# Side chains at the interface of a uL23 minibinder

The target is large ribosomal subunit protein uL23 from Clostridium botulinum.

Target sequence: MKLTNYDIIRRPLITEKTMASMADKKYTFVVDIHANKSQIKNAIETIFDVKVEDVKTARIMGKTKRVGVHIGKRPDYKKAIVKLTEDSKTIEFFEGL

Starting binder: HLSEEERERVWEELREVILELMEALEEAMEDHAQILGVFFRRARRKGDFRGLRELLEHKEGSADARVRRLARRARELAERLERNQ

Here is the predicted structure of the unmutated complex.
Amino acid sequence: MKLTNYDIIRRPLITEKTMASMADKKYTFVVDIHANKSQIKNAIETIFDVKVEDVKTARIMGKTKRVGVHIGKRPDYKKAIVKLTEDSKTIEFFEGL
Amino acid sequence: HLSEEERERVWEELREVILELMEALEEAMEDHAQILGVFFRRARRKGDFRGLRELLEHKEGSADARVRRLARRARELAERLERNQ
Repeated sequence: MKLTNYDIIRRPLITEKTMASMADKKYTFVVDIHANKSQIKNAIETIFDVKVEDVKTARIMGKTKRVGVHIGKRPDYKKAIVKLTEDSKTIEFFEGL
Repeated sequence: HLSEEERERVWEELREVILELMEALEEAMEDHAQILGVFFRRARRKGDFRGLRELLEHKEGSADARVRRLARRARELAERLERNQ
């Protein structure tokens, strides 16, 4: 089965740390666990019309959580830290509609 | 052809449906709400509907009925705007 760009790039990962990194043109995303760096770069460049300099990834183990009276585990996910080139435009997640 | 006033009304309706769709995506624990926002702004500011259309078509296949309904409505409005740009 061929993954679409939207299957590869799922959502931005927003924390105080990752928000601060945007000033350095670094953007962090939750991505498909099976995606490699080349797939991630191509997907980001296509979706956001930007130029990617570097991609770093890390697999994150899902945490156990309580759902009602049951104990469940969140799925593992892959984190991707994407550095844009200096001449690239930025990605603006927080602009209003 | 849409008049300028009709076109603005359709843009505002699409904006409201997109906001509702973003909320439905979060409630269904589906991804792409933020990406949907990026594509809406690209369509409105640059007339580039490709990303918005493709993502809305993808969400018409959602397992969540509210997401499917809102995505279909948004796609219909976006197509109307695209035809009339």

All structures and binding effects described here are computed, and only experiments could confirm them.

## Helix 2 and the loop before it

Problem 1. What does R45M, in the binder's helix 2, do to the starting design?

Solution. Predicted affinity is higher, and R45M enters the working design. Arg45 forms a salt bridge with target Glu95, whereas Met45 has no lasting partner. The benefit may be indirect: binder Phe39 now meets target Phe48, binder Arg50 hydrogen-bonds to the target backbone at Thr46 and Ile47, and binder Lys46 escapes the like charge of target Lys89. These changes may outweigh the backbone hydrogen bonds that binder Arg41 and Arg42 give up.

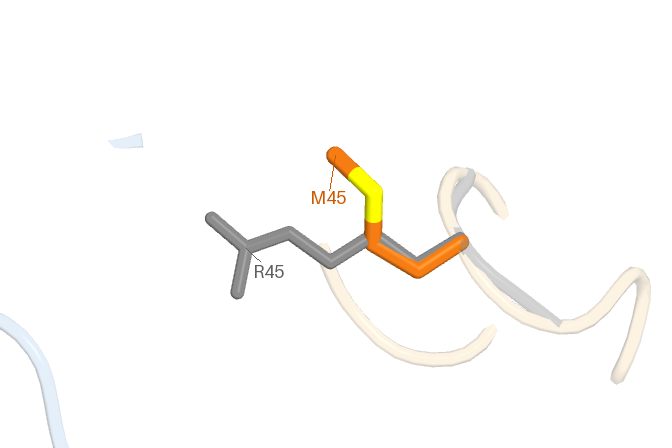
R45M, with the old binder laid onto the new pose, shows the old side chain in gray and the new in orange; target residues, blue in close-ups, are too distant to appear. Each close-up shows one of several predicted models, with close polar atoms joined by dashes; only those that persist from model to model count as bonds in the text.

Problem 2. How does H32W, in the loop before helix 2, fare?

Solution. The candidate ranks far worse. His32 lies against target Tyr6 and Arg10, hydrogen-bonds to the backbone of target Tyr6 and Ile9, and pairs its own backbone with that of Arg10. With Trp32, the binder cannot be placed reliably. The bulky indole probably cannot reproduce the small imidazole's bonding geometry.

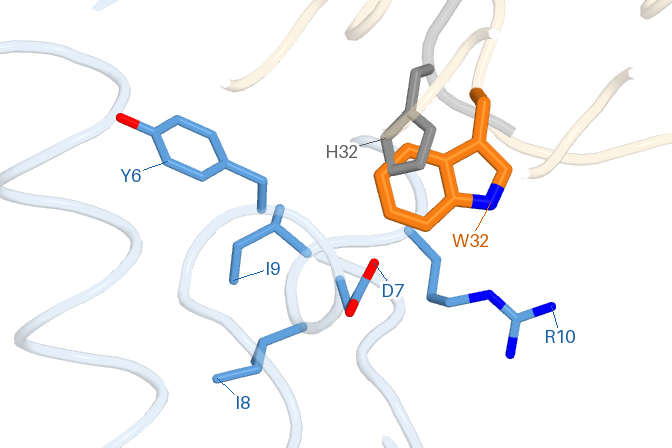
H32W is shown beside target residues Tyr6 through Arg10.

Problem 3. What follows from D31E/V38M/R50S, spanning the loop, helix 2 and helix 3?

Solution. Computed binding goes down sharply. Glu31 keeps the salt bridge to target Arg11 but loses the one to Arg10. Met38 touches target Phe48 and Phe93 as valine does, while Ser50 lacks arginine's bonds to the target backbone. The lost polar contacts may outweigh a new salt bridge from binder Lys46 to target Glu92, though no mutation is tested alone.

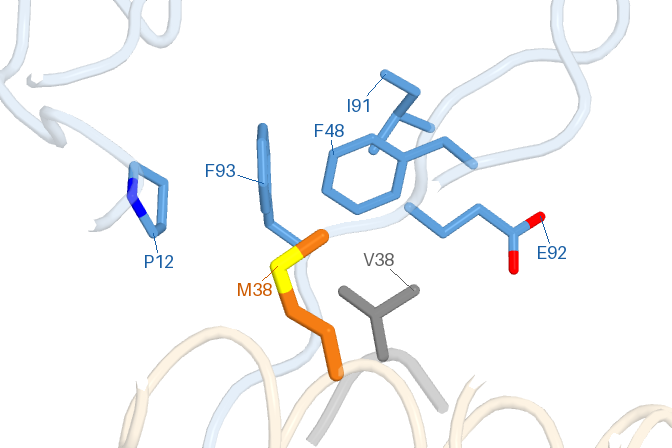
V38M is shown with target Pro12, Phe48 and Phe93 among its neighbours.

## Around target Tyr6 and Phe48

Problem 4. Does L55F in helix 3 change the ranking?

Solution. It ranks much lower. Both leucine and phenylalanine rest against target Tyr6, but binder Ile18 loses target Leu97, binder Phe39 loses target Phe48, and binder Arg50 loses its bond to target Thr46. The larger, rigid ring may shift the binder on the surface.

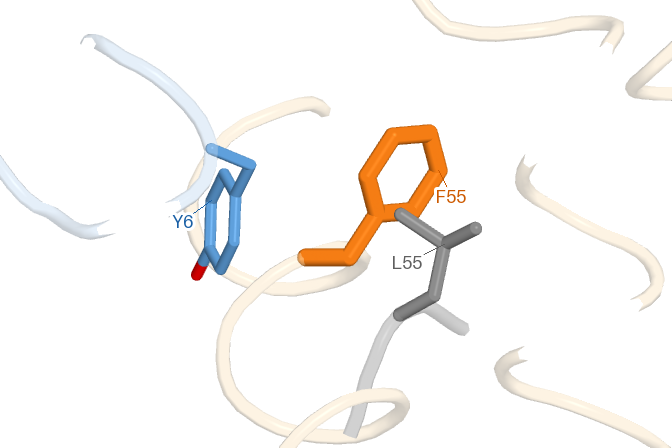
L55F is shown next to target Tyr6.

Problem 5. What happens when R42D reverses a charge in helix 2?

Solution. The modelled interaction gets weaker. Arg42 lies against target Phe48 and hydrogen-bonds to its backbone, while Asp42 holds no stable contact. Aspartate is probably too short, and its charge may suit nearby target Asp49 poorly.

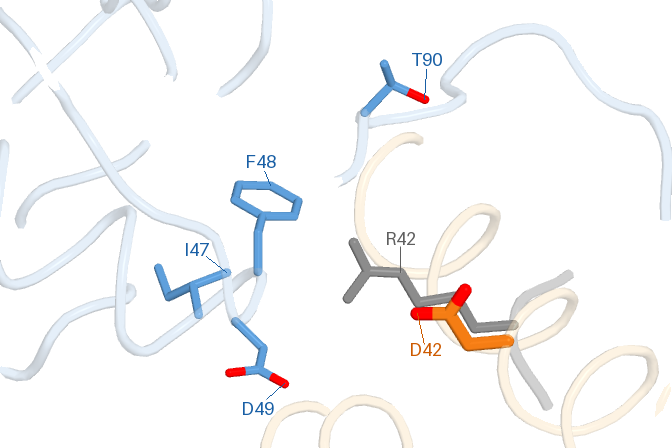
R42D is shown with target Ile47, Phe48, Asp49 and Thr90.

Problem 6. How does the neutral mutation R42Q compare with the working design?

Solution. Predicted affinity is lower. Glutamine also loses the contacts with target Phe48, so negative charge alone cannot explain both results. Arginine's reach or positive charge probably matters.

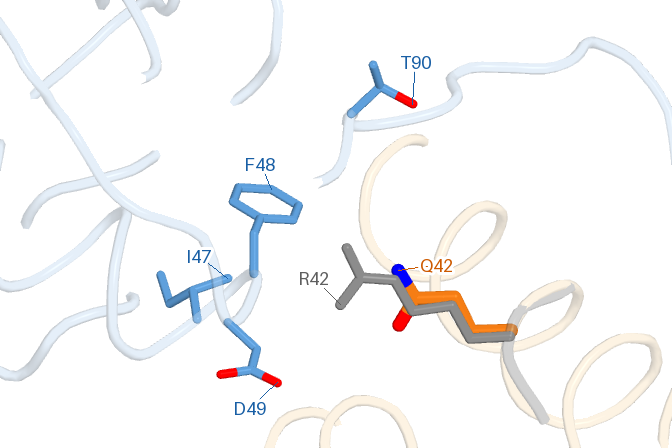
R42Q appears near target Ile47, Phe48, Asp49 and Thr90.

## The target's C-terminus and hydrophobic patch

Problem 7. What is the effect of F40M in helix 2?

Solution. The ranking is about the same, and Phe40 stays. Either side chain touches target Leu97, although binder Ile18 loses that contact in this candidate. An aromatic ring seems dispensable here.

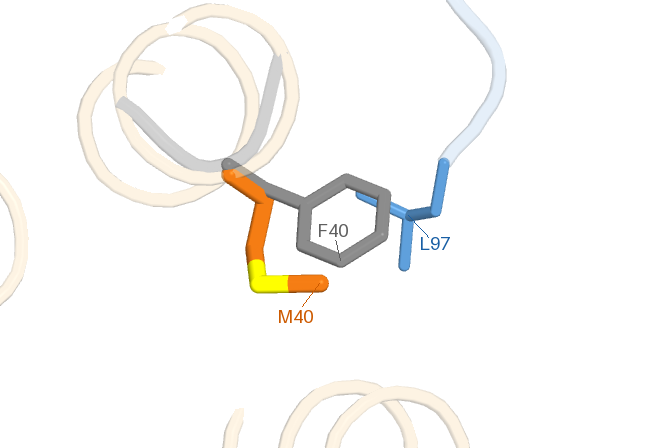
F40M is shown beside target Leu97.

Problem 8. Where does I35K, early in helix 2, rank?

Solution. It ranks far lower. Ile35 nestles against target Phe48, whereas the lysine candidate has no dependable binding arrangement. A likely reason is the cost of stripping water from a charged group to place it against a hydrophobic surface.

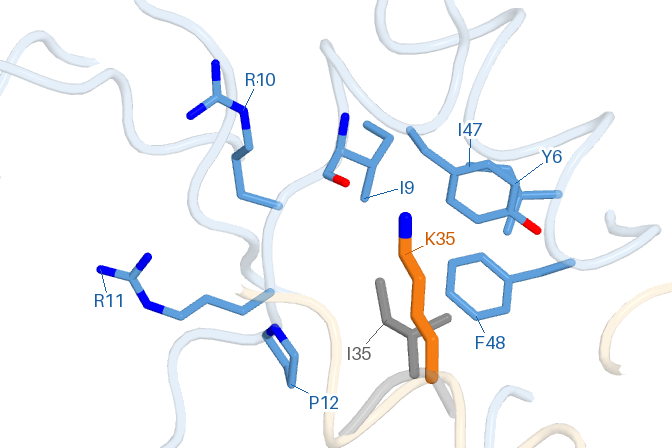
I35K is laid onto the earlier design's pose, near target residues including Ile9, Ile47 and Phe48.

Problem 9. What does H32D/V38K/R42I do across the loop and helix 2?

Solution. Computed binding goes down steeply, and the binder's placement becomes uncertain. The mutations remove the hydrogen-bonding ring of His32, put a charge where Val38 meets target Phe48 and Phe93, and replace Arg42. Each could hurt, but their shares cannot be separated.

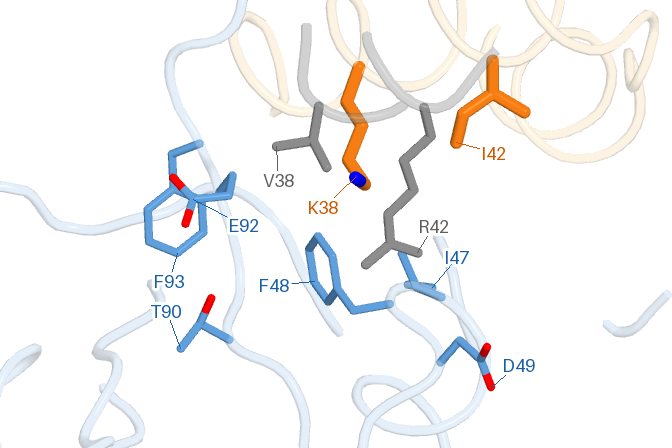
V38K and R42I are shown with target residues including Phe48, Asp49 and Phe93.

Problem 10. How does R15L/F39Y/F40V, in helices 1 and 2, compare?

Solution. Predicted affinity is much lower. Leu15 only grazes target Leu97, which Arg15 lies against; Val40 keeps its contact there, but binder Ile18 does not. Tyr39 gains a hydrogen bond to target Tyr6 while leaving Phe48, and binder Arg50 loses its bonds to the target backbone. Looser packing may contribute, with no single mutation identifiable as the cause.

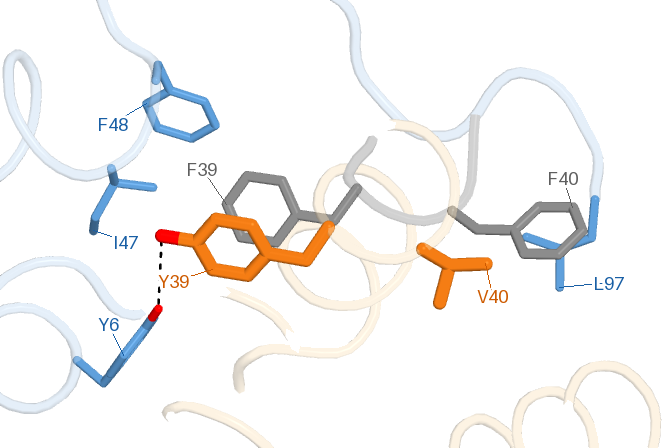
F39Y and F40V are shown with target Tyr6, Ile47, Phe48 and Leu97.

Problem 11. What comes of L19M in helix 1?

Solution. Computed binding is essentially unchanged, so Leu19 remains. Methionine merely brushes target Leu97, where leucine sits closely, suggesting that this contact has some slack.

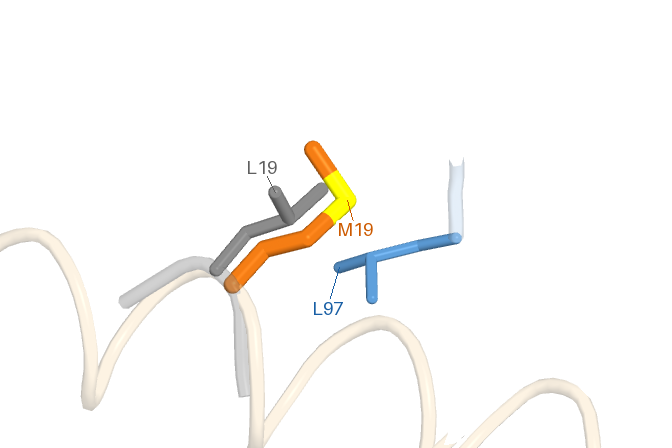
L19M appears alongside target Leu97.

Problem 12. What happens when G37I adds a side chain to helix 2?

Solution. The candidate ranks about level, and Gly37 is retained. Glycine scarcely reaches target Leu97, while isoleucine contacts target Phe94, Gly96 and Leu97; binder Arg41 also meets Leu97. The contacts do not explain why this extra packing brings no gain.

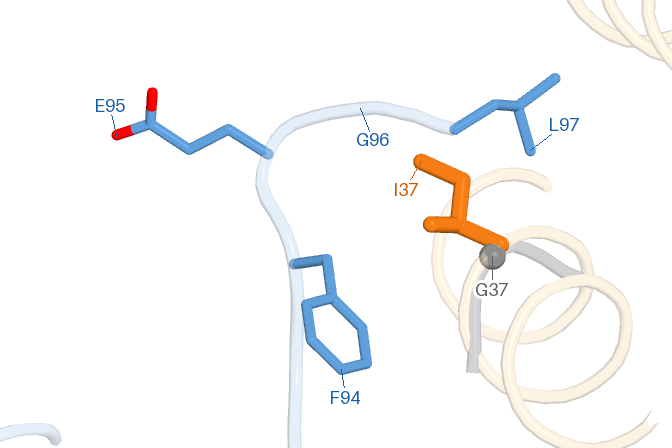
G37I is shown with target residues Phe94 through Leu97.

## Helix 3 and its helix 2 neighbours

Problem 13. How does H58Y in helix 3 fare?

Solution. The modelled interaction gets stronger, and H58Y joins the working design. His58 touches target Tyr6. Tyr58 keeps that contact and extends to target Asp7, adding packing and a hydrogen bond. Its longer, hydroxyl-tipped side chain plausibly suits this pairing of aromatic and acidic partners, even though binder Ile18 loses target Leu97.

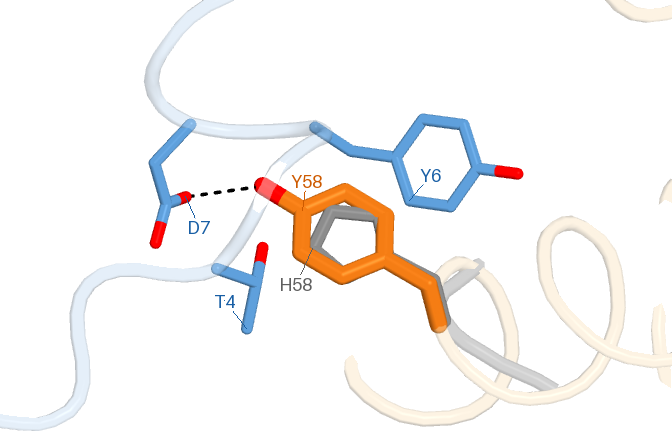
H58Y is shown with target Thr4, Tyr6 and Asp7.

Problem 14. What does Y58N do at the same position?

Solution. The candidate ranks far worse. Asn58 keeps no steady hold on target Tyr6 or Asp7, so a polar group apparently cannot substitute for the ring and its reach. Binder Met22 also loses target Leu97, and binder Lys46 again approaches target Lys89.

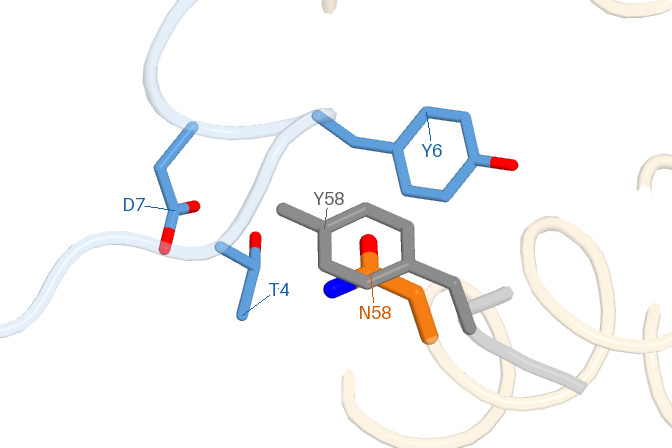
Y58N appears near target Thr4, Tyr6 and Asp7.

Problem 15. What results from F39V/F40Y/G51P, in helices 2 and 3?

Solution. Computed binding goes up, and all three mutations are carried forward. Val39 only skims target Tyr6 and Ile47, where Phe39 lies against both and Phe48. Tyr40 keeps the contact with target Leu97. Whereas Gly51 hardly meets the target, Pro51 rests on Ile47 and hydrogen-bonds through its backbone to Tyr6.

Binder Ile18, Ile35 and Tyr58 gain contacts with target Leu97, Ile9 and Arg10, respectively, while binder Met22 loses Leu97 and binder Arg42 loses its bond to target Phe48. Proline may take over surface that phenylalanine vacates, but credit belongs to the combination.

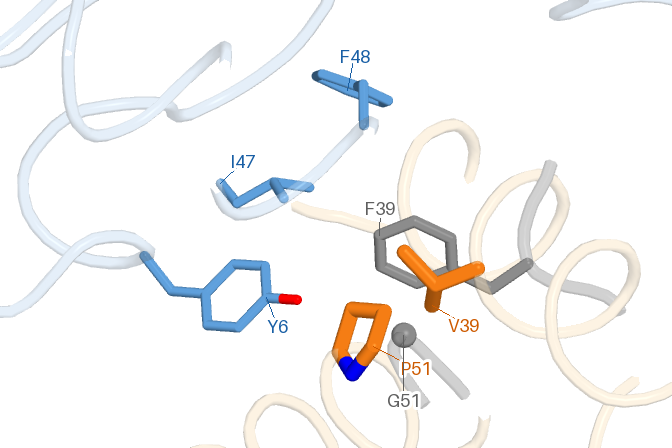
F39V and G51P are shown with target Tyr6, Ile47 and Phe48.

Problem 16. Where does R41K/E54I/Y58G, in the same helices, rank?

Solution. It ranks lower. Lys41 touches target Leu97 but gives up arginine's hydrogen bond to the backbone of target Glu92 and its contact with Glu95. Ile54 sits closer against target Tyr6 than glutamate does, while Gly58 abandons target Tyr6, Asp7 and Arg10. Losing Tyr58 plausibly contributes, given Y58N, though this candidate does not isolate it.

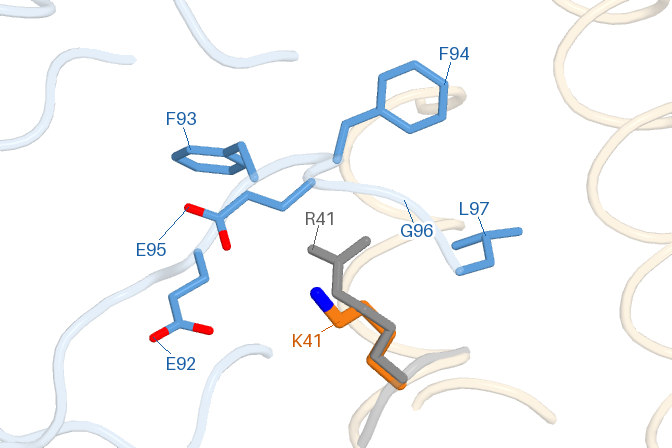
R41K is shown with target residues Glu92 through Leu97.

Problem 17. What happens when Y40F removes a hydroxyl from helix 2?

Solution. Predicted affinity holds about steady, and Tyr40 stays. Both rings lean on target Leu97. This suggests that the earlier combination owes its gain mainly to F39V, G51P or both.

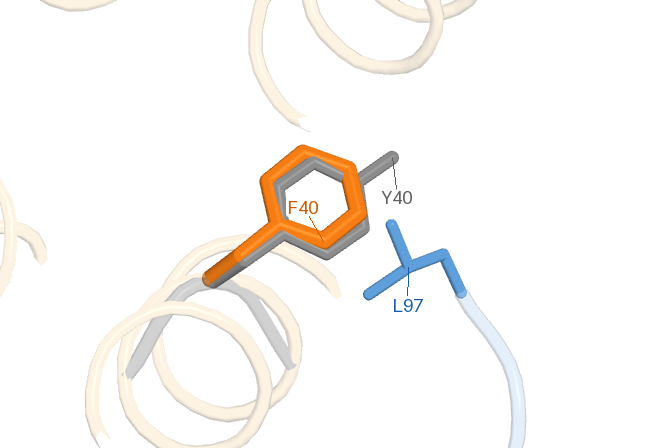
Y40F is shown next to target Leu97.

## The whole interface

The best design carries F39V/F40Y/R45M/G51P/H58Y and ranks far better than the start, with a confidently predicted interface.

Final binder: HLSEEERERVWEELREVILELMEALEEAMEDHAQILGVVYRRARMKGDFRPLRELLEYKEGSADARVRRLARRARELAERLERNQ

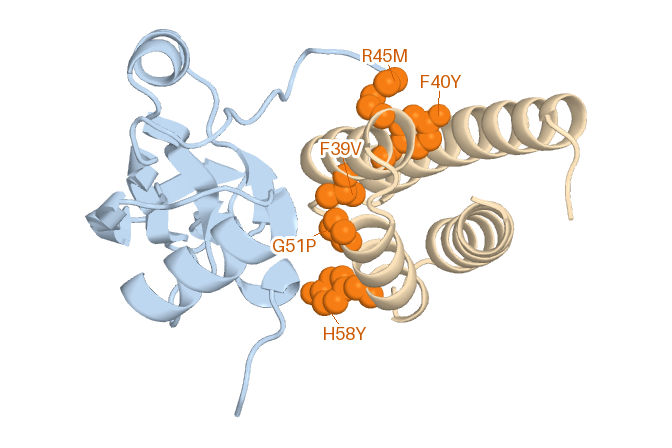
The final complex shows the target in pale blue and the binder in pale orange, with side chains that differ from the start as orange spheres.

Along the target's stretch from Tyr6 to Arg11, the predictions favor binder His32 for backbone hydrogen bonds, Asp31 for salt bridges to the arginines, and Tyr58 for ring packing and polar reach. Against target Phe48, they favor the hydrophobic binder residues Ile35 and Val38. Binder Arg42 is preferred nearby and ends up paired with target Asp49. Beside target Tyr6 and Ile47, the preferred binder has Leu55, with Pro51 accompanied by Val39.

Around target Leu97 the predictions are more tolerant: binder position 40 accepts phenylalanine, tyrosine or methionine, and extra packing from position 37 brings no clear benefit. They argue against tryptophan at binder position 32, phenylalanine at 55, lysine at 35, and shorter side chains at 42 or 58.